The target is an SMI1/KNR4 family protein from Kordia, or possibly one domain of it. Its site combines aromatic side chains, exposed strands and acidic loops, which a helical minibinder meets with its helices and N-terminal loop.

Target sequence: METMYMNNLQLWKEKYKRGKGVNLDKISTIESRYSINYPNAYKEFLAMAGIYCAAIPHGSHRFEYADENQLRAKELLNQYKLNHLIQKPFWVIATDSGAFWYFYLDDGDNPPVYRLDCEFYGDMDDIYTFGPVAESFQKWVEKAIDFYENDPENK

Starting binder: GVMPFNIYLDKEQLEELLERFKRKVPDEESIRLLEEAKAMSDKDLKKRLREARANRSSDLAVRRQAKITAILIEILLALRFEERKE

Structure prediction before any mutation:
Amino acid sequence: METMYMNNLQLWKEKYKRGKGVNLDKISTIESRYSINYPNAYKEFLAMAGIYCAAIPHGSHRFEYADENQLRAKELLNQYKLNHLIQKPFWVIATDSGAFWYFYLDDGDNPPVYRLDCEFYGDMDDIYTFGPVAESFQKWVEKAIDFYENDPENK
Amino acid sequence: GVMPFNIYLDKEQLEELLERFKRKVPDEESIRLLEEAKAMSDKDLKKRLREARANRSSDLAVRRQAKITAILIEILLALRFEERKE
Repeated sequence: METMYMNNLQLWKEKYKRGKGVNLDKISTIESRYSINYPNAYKEFLAMAGIYCAAIPHGSHRFEYADENQLRAKELLNQYKLNHLIQKPFWVIATDSGAFWYFYLDDGDNPPVYRLDCEFYGDMDDIYTFGPVAESFQKWVEKAIDFYENDPENK
Repeated sequence: GVMPFNIYLDKEQLEELLERFKRKVPDEESIRLLEEAKAMSDKDLKKRLREARANRSSDLAVRRQAKITAILIEILLALRFEERKE
């Protein structure tokens, strides 16, 4: 697959061989079911490492949890009454306890990544609980790869 | 490996965030963690982070402390990463 955004991930996968991609037909099926168009950066990621990526430590990033992740995020927003914080169509990349990472579906082919910690919003520093965590999805993945490659345990 | 992907801040911002947490959470446990962490390897910090993230206590105060512990360790690991790049 030709890459525009995931060139770093492609090299990482070739070197470490610890990522597995989702079939393109399955990606298209989910897009049709939700009536959405995934950003191209996210589709590249899914095709290379959407089944799993060892550089991303949370198993919930795996595409098999995509439906569960969307439902979980909506549950958290309702439970903590935070729906007003996210008022545009969005896609949840991963969840962790009371938090999730997401991008907006109308933010282009390489959208910024955001994180919201519903459990601690308003309780802890806003810089940690709510806001952008990467200027683009490409950068979010590249940061994960950087930590993986610079982790002494992976050398 | 463990990535502190909760925080996307440069070194200066991470140091500022750490100082704000020190002022907000002046409990003995957090202070002791910060002192102990100076001598801990990345491997030991990652183990402590995994334990803190796995805390499922029904005691809200215990779970809140576990979350604070996790945040502090994430900041410390992110700072160590930034220093190794330089």

Every structure and binding outcome here comes from prediction, and none has been measured. Swapped residues always belong to the binder, and the partners they touch belong to the target.

## Leu17 and Arg64

Leu17 rests against the target's Asp125 and Ile127, while Arg64 lies on Phe120 and forms a salt bridge with Asp123. What would you expect Leu17Lys/Arg64Val to do to predicted binding?

It weakens it, so the starting design stays. Lys17 hydrogen-bonds to the backbone of Ile127, and Val64 still touches Phe120. But valine cannot pair with Asp123, which may be the cost.

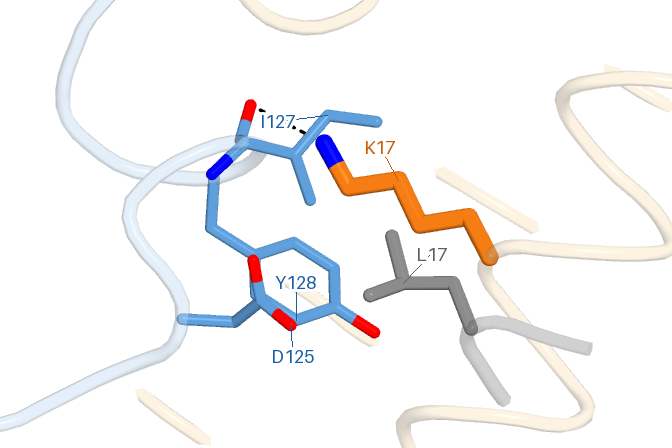
Leu17Lys beside the target's Asp125, Ile127 and Tyr128, with the old side chain gray, the new one orange and target residues blue. In every panel, a dashed line is a polar contact in that particular model; only those that persist from model to model count as bonds in the text.

## Phe5 and the fourth helix

Phe5 sits against the target's Pro57, His58 and Trp101. Arg63 pairs with Glu119, Arg64 with Asp123, and Phe81 covers Lys143, Asp146, Phe147 and Asn150. Which way does predicted affinity move with Phe5Leu/Arg63Ala/Arg64Met/Phe81Asp?

Sharply downward, and no reliable pose emerges. Removing the arginines from an acidic loop while putting a negative charge near Asp146 plausibly hurts, though no single swap can be blamed.

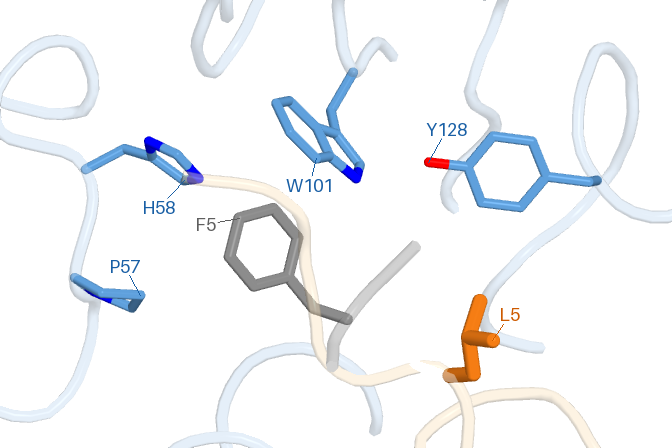
Phe5Leu, laid onto the earlier pose, near the target's Pro57, His58 and Trp101.

## Ile71 and Phe81

Ile71 touches the target's Met124 and Tyr128, and Phe81 lies on the helix bearing Phe147. Is Ile71Val/Phe81His predicted to bind worse than the best design so far?

No, about equally, and neither swap is kept. The shorter Val71 reaches only Tyr128. His81 lets go of Lys143 but stays on Phe147 and hydrogen-bonds to Asp146, perhaps balancing the losses.

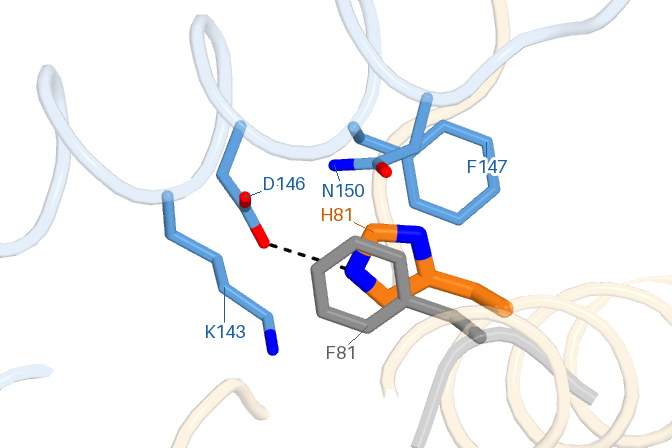
Phe81His among the target's Lys143, Asp146, Phe147 and Asn150.

## Gly1, Tyr8 and Phe81

Gly1 grazes the target's Pro57 and Asn154, Tyr8 lies on Val133, Ala134 and Lys143, and Phe81 also meets Lys143. Going by the prediction, would we regret ordering Gly1Phe/Tyr8Val/Phe81Lys?

Probably, since computed binding gets worse. The pose is too uncertain to read, but losing aromatic surface and bringing a positive charge near Lys143 could both contribute.

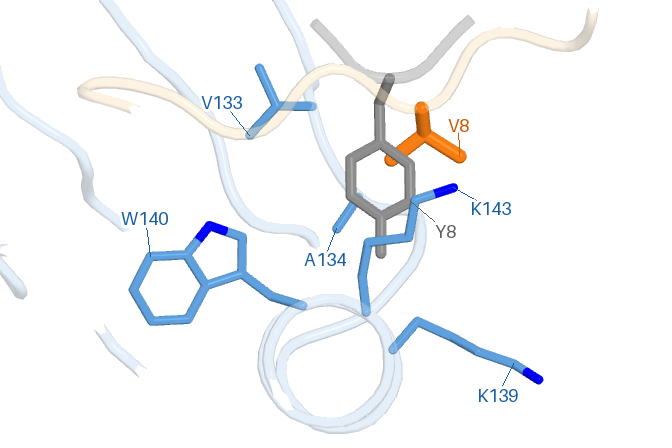
Tyr8Val, laid onto the earlier pose, near the target's Val133, Ala134 and Lys143.

## The third and fourth helices

Lys46 pairs with the target's Asp151, Leu60 has no steady partner, Phe81 covers the Phe147 patch, and Arg84 brushes Asn150. Does Lys46Arg/Leu60Tyr/Phe81Leu/Arg84Leu retain, exceed or fall short of the predicted binding of the best design so far?

It exceeds it, and these swaps carry forward. The pose shifts. Arg46 keeps the salt bridge and adds a hydrogen bond to the backbone of Phe147, while Tyr60 lies on Phe120 and hydrogen-bonds to Asp123. Leu81 holds Asp146, Phe147 and Asn150, and Leu84 remains peripheral. The added contacts at 46 and 60 are plausible contributors, though neither is tested alone.

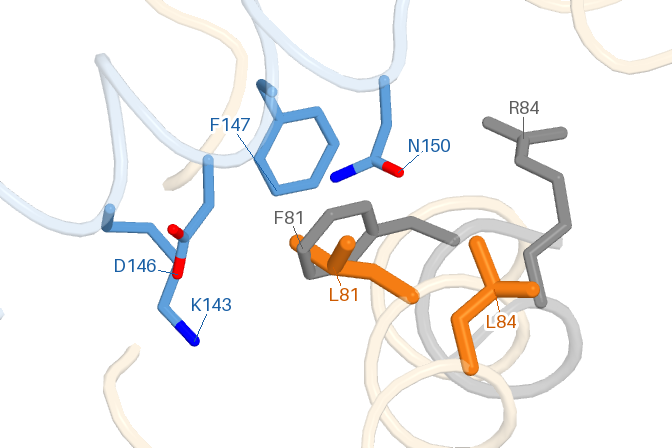
Phe81Leu and Arg84Leu by the target's Asp146, Phe147 and Asn150.

## Arg50 and Ala78

Arg50 only skims the target's Glu153, and Ala78 skims Phe147. Is Arg50Lys/Ala78Gly deleterious to predicted binding?

No, it is neutral, and we leave it behind. Neither new residue has a steady partner, and there was probably little to lose.

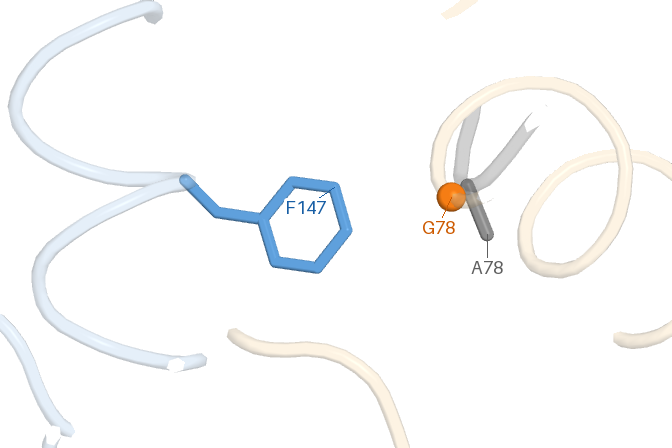
Ala78Gly near the target's Phe147.

## Gly1, Phe21 and Ile68

Gly1 grazes the target's Pro57, Phe21 now rests on Tyr128, and Ile68 touches Met124. What, if anything, should Gly1Leu/Phe21Asp/Ile68Phe do to modelled binding?

Next to nothing, so it is not kept. Leu1 stays marginal, Asp21 hydrogen-bonds to Tyr128, and Phe68 leans on that same tyrosine. With both a ring and a hydroxyl, Tyr128 seems able to accommodate either kind of neighbor.

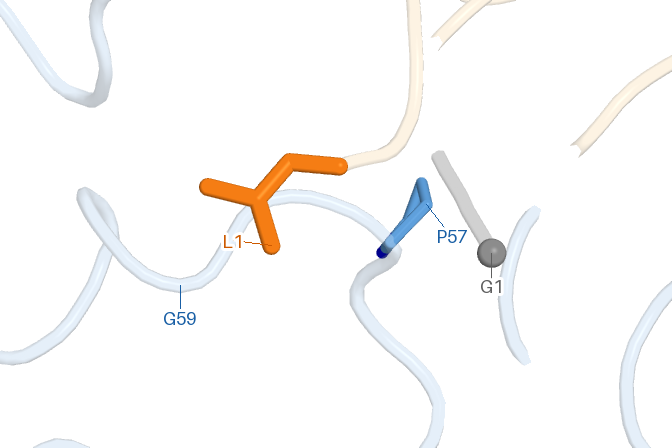
Gly1Leu near the target's Pro57 and Gly59, with the old binder laid onto the new pose.

## Met3 and the fourth helix

Met3 touches the target's Trp101, and Arg64 spans Phe120, Asp123 and Met124. Ile68 meets Met124, and Leu81 sits on the Phe147 patch. Where does predicted affinity go with Met3Ser/Arg64Asn/Ile68Met/Leu81Met?

Far down, with no trustworthy pose. Serine offers little hydrophobic surface, and asparagine cannot form the Asp123 salt bridge. Either could matter, as could the methionines.

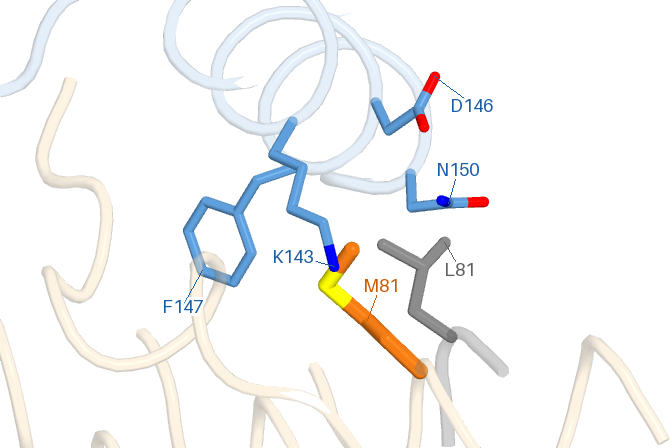
Leu81Met by the target's Asp146, Phe147 and Asn150.

## The N-terminal loop and Lys43

Met3 touches the target's Trp101, and Asn6 hydrogen-bonds to Arg115. Tyr8 bonds backbone to backbone with Val133 and touches Ala134, while Lys43 skims Pro152 and Glu153. Is Met3Phe/Asn6Tyr/Tyr8Phe/Lys43Ala a poorer binder in prediction than the best design so far?

No, it is equivalent, and nothing is carried forward. Phe3 nestles among Pro57, Trp101 and Trp140, Tyr6 bonds to the backbone of Tyr128, and Phe8 rests on Val133 and Ala134. Ala43 remains marginal. New contacts may simply offset the lost hydrogen bonds.

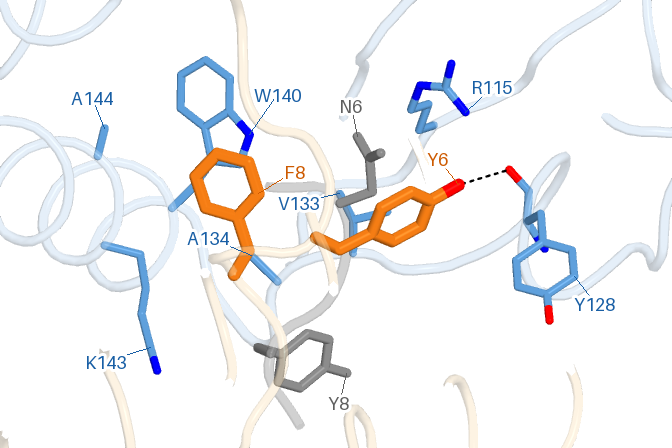
Tyr8Phe and Asn6Tyr near the target's Arg115, Tyr128, Val133 and Ala134.

## Phe5 and Ile7

Phe5 now lies against the target's Lys143 and Phe147, while Ile7 hardly reaches Val133 and Lys143. Would the predictions make us regret ordering Phe5Asp/Ile7Phe?

No, computed binding improves, and we keep both swaps. Asp5 hydrogen-bonds to His58, bonds through its backbone to Trp101 and lies against Arg115, while Phe7 settles on Tyr128. Nearby Arg115 may make the negative charge acceptable despite the proximity of Asp96, but the two swaps share the credit.

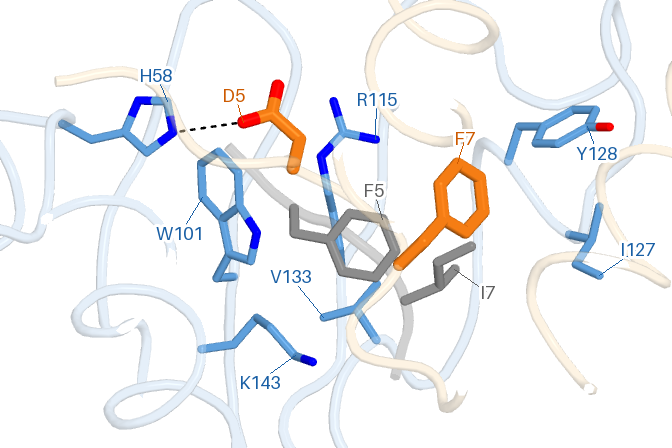
Phe5Asp and Ile7Phe near the target's His58, Trp101, Arg115 and Tyr128.

## The end of the fourth helix

Ala78 grazes the target's Phe147, Leu81 covers Asp146, Phe147 and Asn150, and Leu84 brushes Asn150. Does Ala78Gly/Leu81His/Leu84Arg match, beat or trail the best design so far in predicted binding?

It trails. His81 bonds to Asp146 but leaves Asn150, and Gly78 and Arg84 find no steady partner. Far away, the binder's Asp5 and Asn6 lose their hydrogen bonds to Trp101 and Arg115. Gly78 and His81 each appeared in neutral mutants earlier, so the combination or the changed background may be responsible.

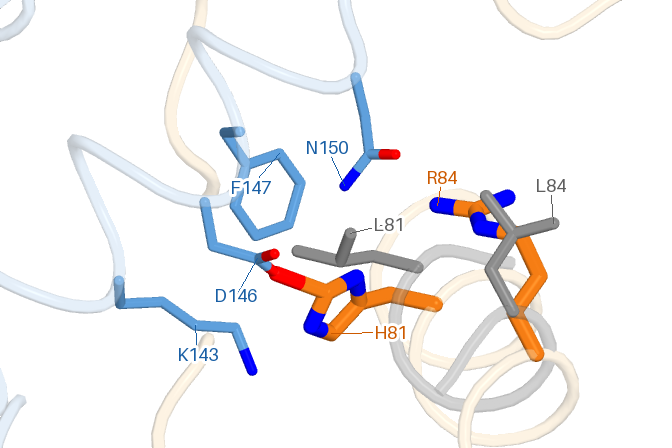
Leu81His and Leu84Arg by the target's Asp146, Phe147 and Asn150.

## Gly1, Leu17 and Val25

Gly1 skims the target's Pro57 and Asp151, Leu17 rests on Ile127 and Tyr128, and Val25 has no steady partner. Does Gly1Ser/Leu17Ala/Val25Phe harm predicted binding?

No, it helps, and this becomes the best design so far. Ser1 touches Ala55 and Tyr148, while Phe25 makes no steady contact. The backbones of the binder's Ala17 and Phe21 hydrogen-bond to Tyr128, and its Leu9 gains Ala134 and Glu135. A small side chain at 17 may let the first helix sit closer, though that swap is not isolated.

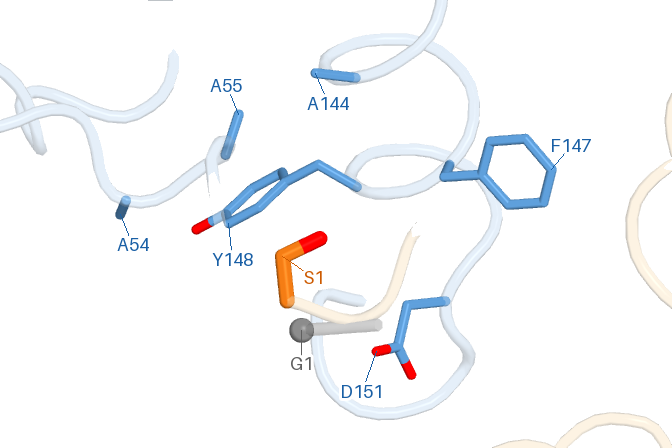
Gly1Ser near the target's Ala55, Tyr148 and Asp151.

## Lys38, Ala78 and Lys85

Lys38 has no steady partner, Ala78 grazes the target's Phe147, and Lys85 forms a salt bridge with Asp146. What do you expect of Lys38Gln/Ala78Val/Lys85Met in the prediction?

Binding is predicted to strengthen, and these swaps stay. Their own contacts do not explain it: Gln38 and Val78 hold nothing steadily, and Met85 only brushes Asp146 and Asn150. The effect may be indirect, since the binder's Asn6 now bonds to the backbone of Ile127 and its Phe7 to that of Val133.

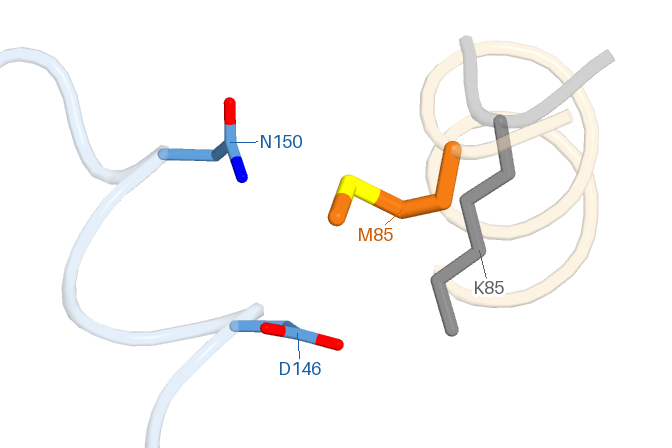
Lys85Met near the target's Asp146 and Asn150.

## Phe7 and Leu77

Besides its backbone bond to the target's Val133, Phe7 now nestles against Trp140, Lys143 and Ala144. Leu77 touches Phe147. Which way does Phe7Tyr/Leu77His move computed affinity?

Steeply downward. His77 still touches Phe147, but Tyr7 leaves the Trp140 pocket and rests on Val133, and the binder's residues 7 and 8 lose their backbone bonds there. The pocket may not accommodate a hydroxyl, although His77 could share the blame.

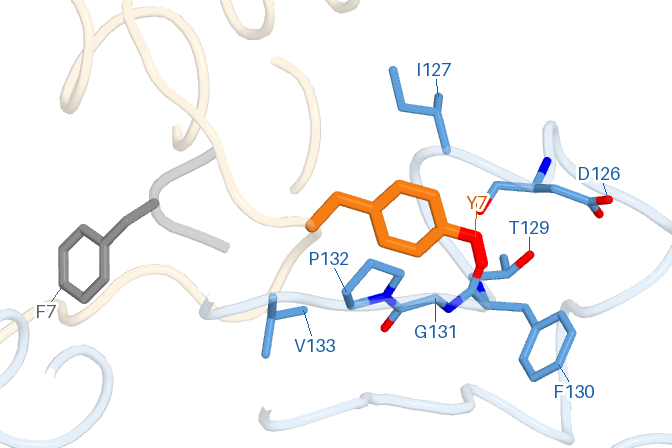
Phe7Tyr near the target's Ile127, Pro132 and Val133, with the old binder laid onto the new pose.

## Asp5, Asn6, Tyr60 and Arg64

Asp5 now pairs with the target's Arg115 and bonds to Trp101, and Asn6 bonds to the backbone of Ile127. Tyr60 and Arg64 both grip Phe120 and Asp123. Is Asp5Trp/Asn6Phe/Tyr60Pro/Arg64Lys predicted to bind worse than the best design so far?

Yes, far worse. Trp5 lies on Asp96, Trp101 and Arg115, and Phe6 on Tyr128, but their predecessors' polar bonds are gone. Pro60 loses the target and may distort its helix. Lys64 preserves the Asp123 salt bridge, so the damage may lie mainly in the other swaps.

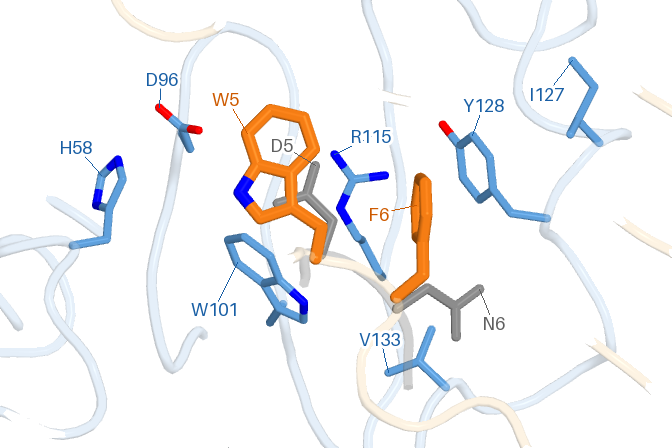
Asp5Trp and Asn6Phe near the target's Trp101, Arg115, Ile127 and Tyr128.

## Pro4 and Phe7

Pro4 rests on the target's Phe147, and Phe7 occupies the Trp140 pocket. On predicted binding, is Pro4Val/Phe7Leu an order we would regret?

Probably, for it comes out much worse. Val4 keeps Phe147, but Leu7 touches only Lys143, and the loop loses hydrogen bonds to Trp101, Ile127 and Val133. Leucine may fill the pocket too poorly, and losing proline's rigidity could loosen the loop.

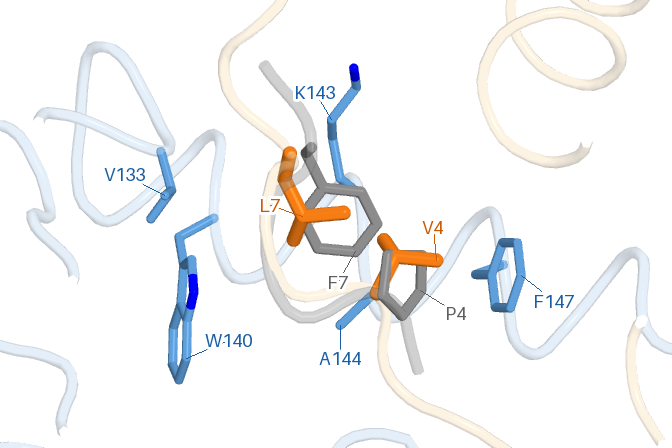
Phe7Leu and Pro4Val near the target's Val133, Trp140, Lys143 and Phe147.

## What this target wants

The best design overall is the one completed by Lys38Gln/Ala78Val/Lys85Met. It has a confidently modelled interface and is predicted to bind far better than the start.

Final binder: SVMPDNFYLDKEQLEEALERFKRKFPDEESIRLLEEAQAMSDKDLRKRLREARANRSSDYAVRRQAKITAILIEILLVLRLEELME

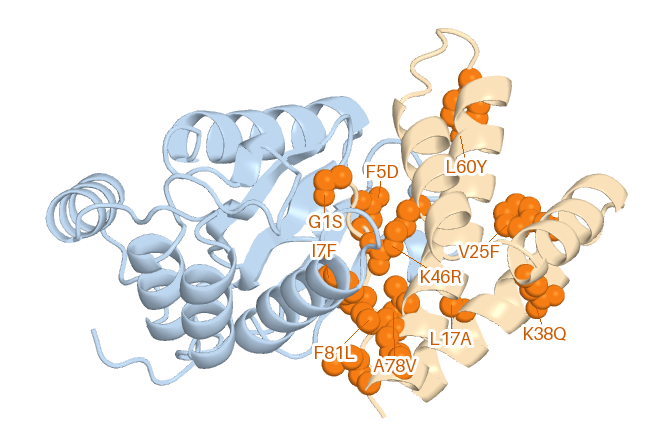
The final complex, with the target pale blue, the binder pale orange and side chains that differ from the start as orange spheres.

The predictions favor an N-terminal loop that hydrogen-bonds to the backbone of the target's Val133. In that loop they favor a hydrophobic residue at 3, proline at 4, aspartate at 5 facing the target's Arg115, and phenylalanine at 7 against its Trp140. A small residue at 17 suits the approach to the target's Ile127 and Tyr128.

On the fourth helix, the favored design has Tyr60 on the target's Phe120 and Asp123, with positive side chains at 63, 64 and 67 facing its Glu119, Asp123 and Asp117. Around the target's Phe147, it places leucines at 77 and 81 and an arginine at 46 that also pairs with Asp151.

The predictions argue against uncharged residues at 64, charged ones at 81, proline at 60, and tyrosine or leucine in place of Phe7. Each of these comes with other swaps, so the warnings remain inferences.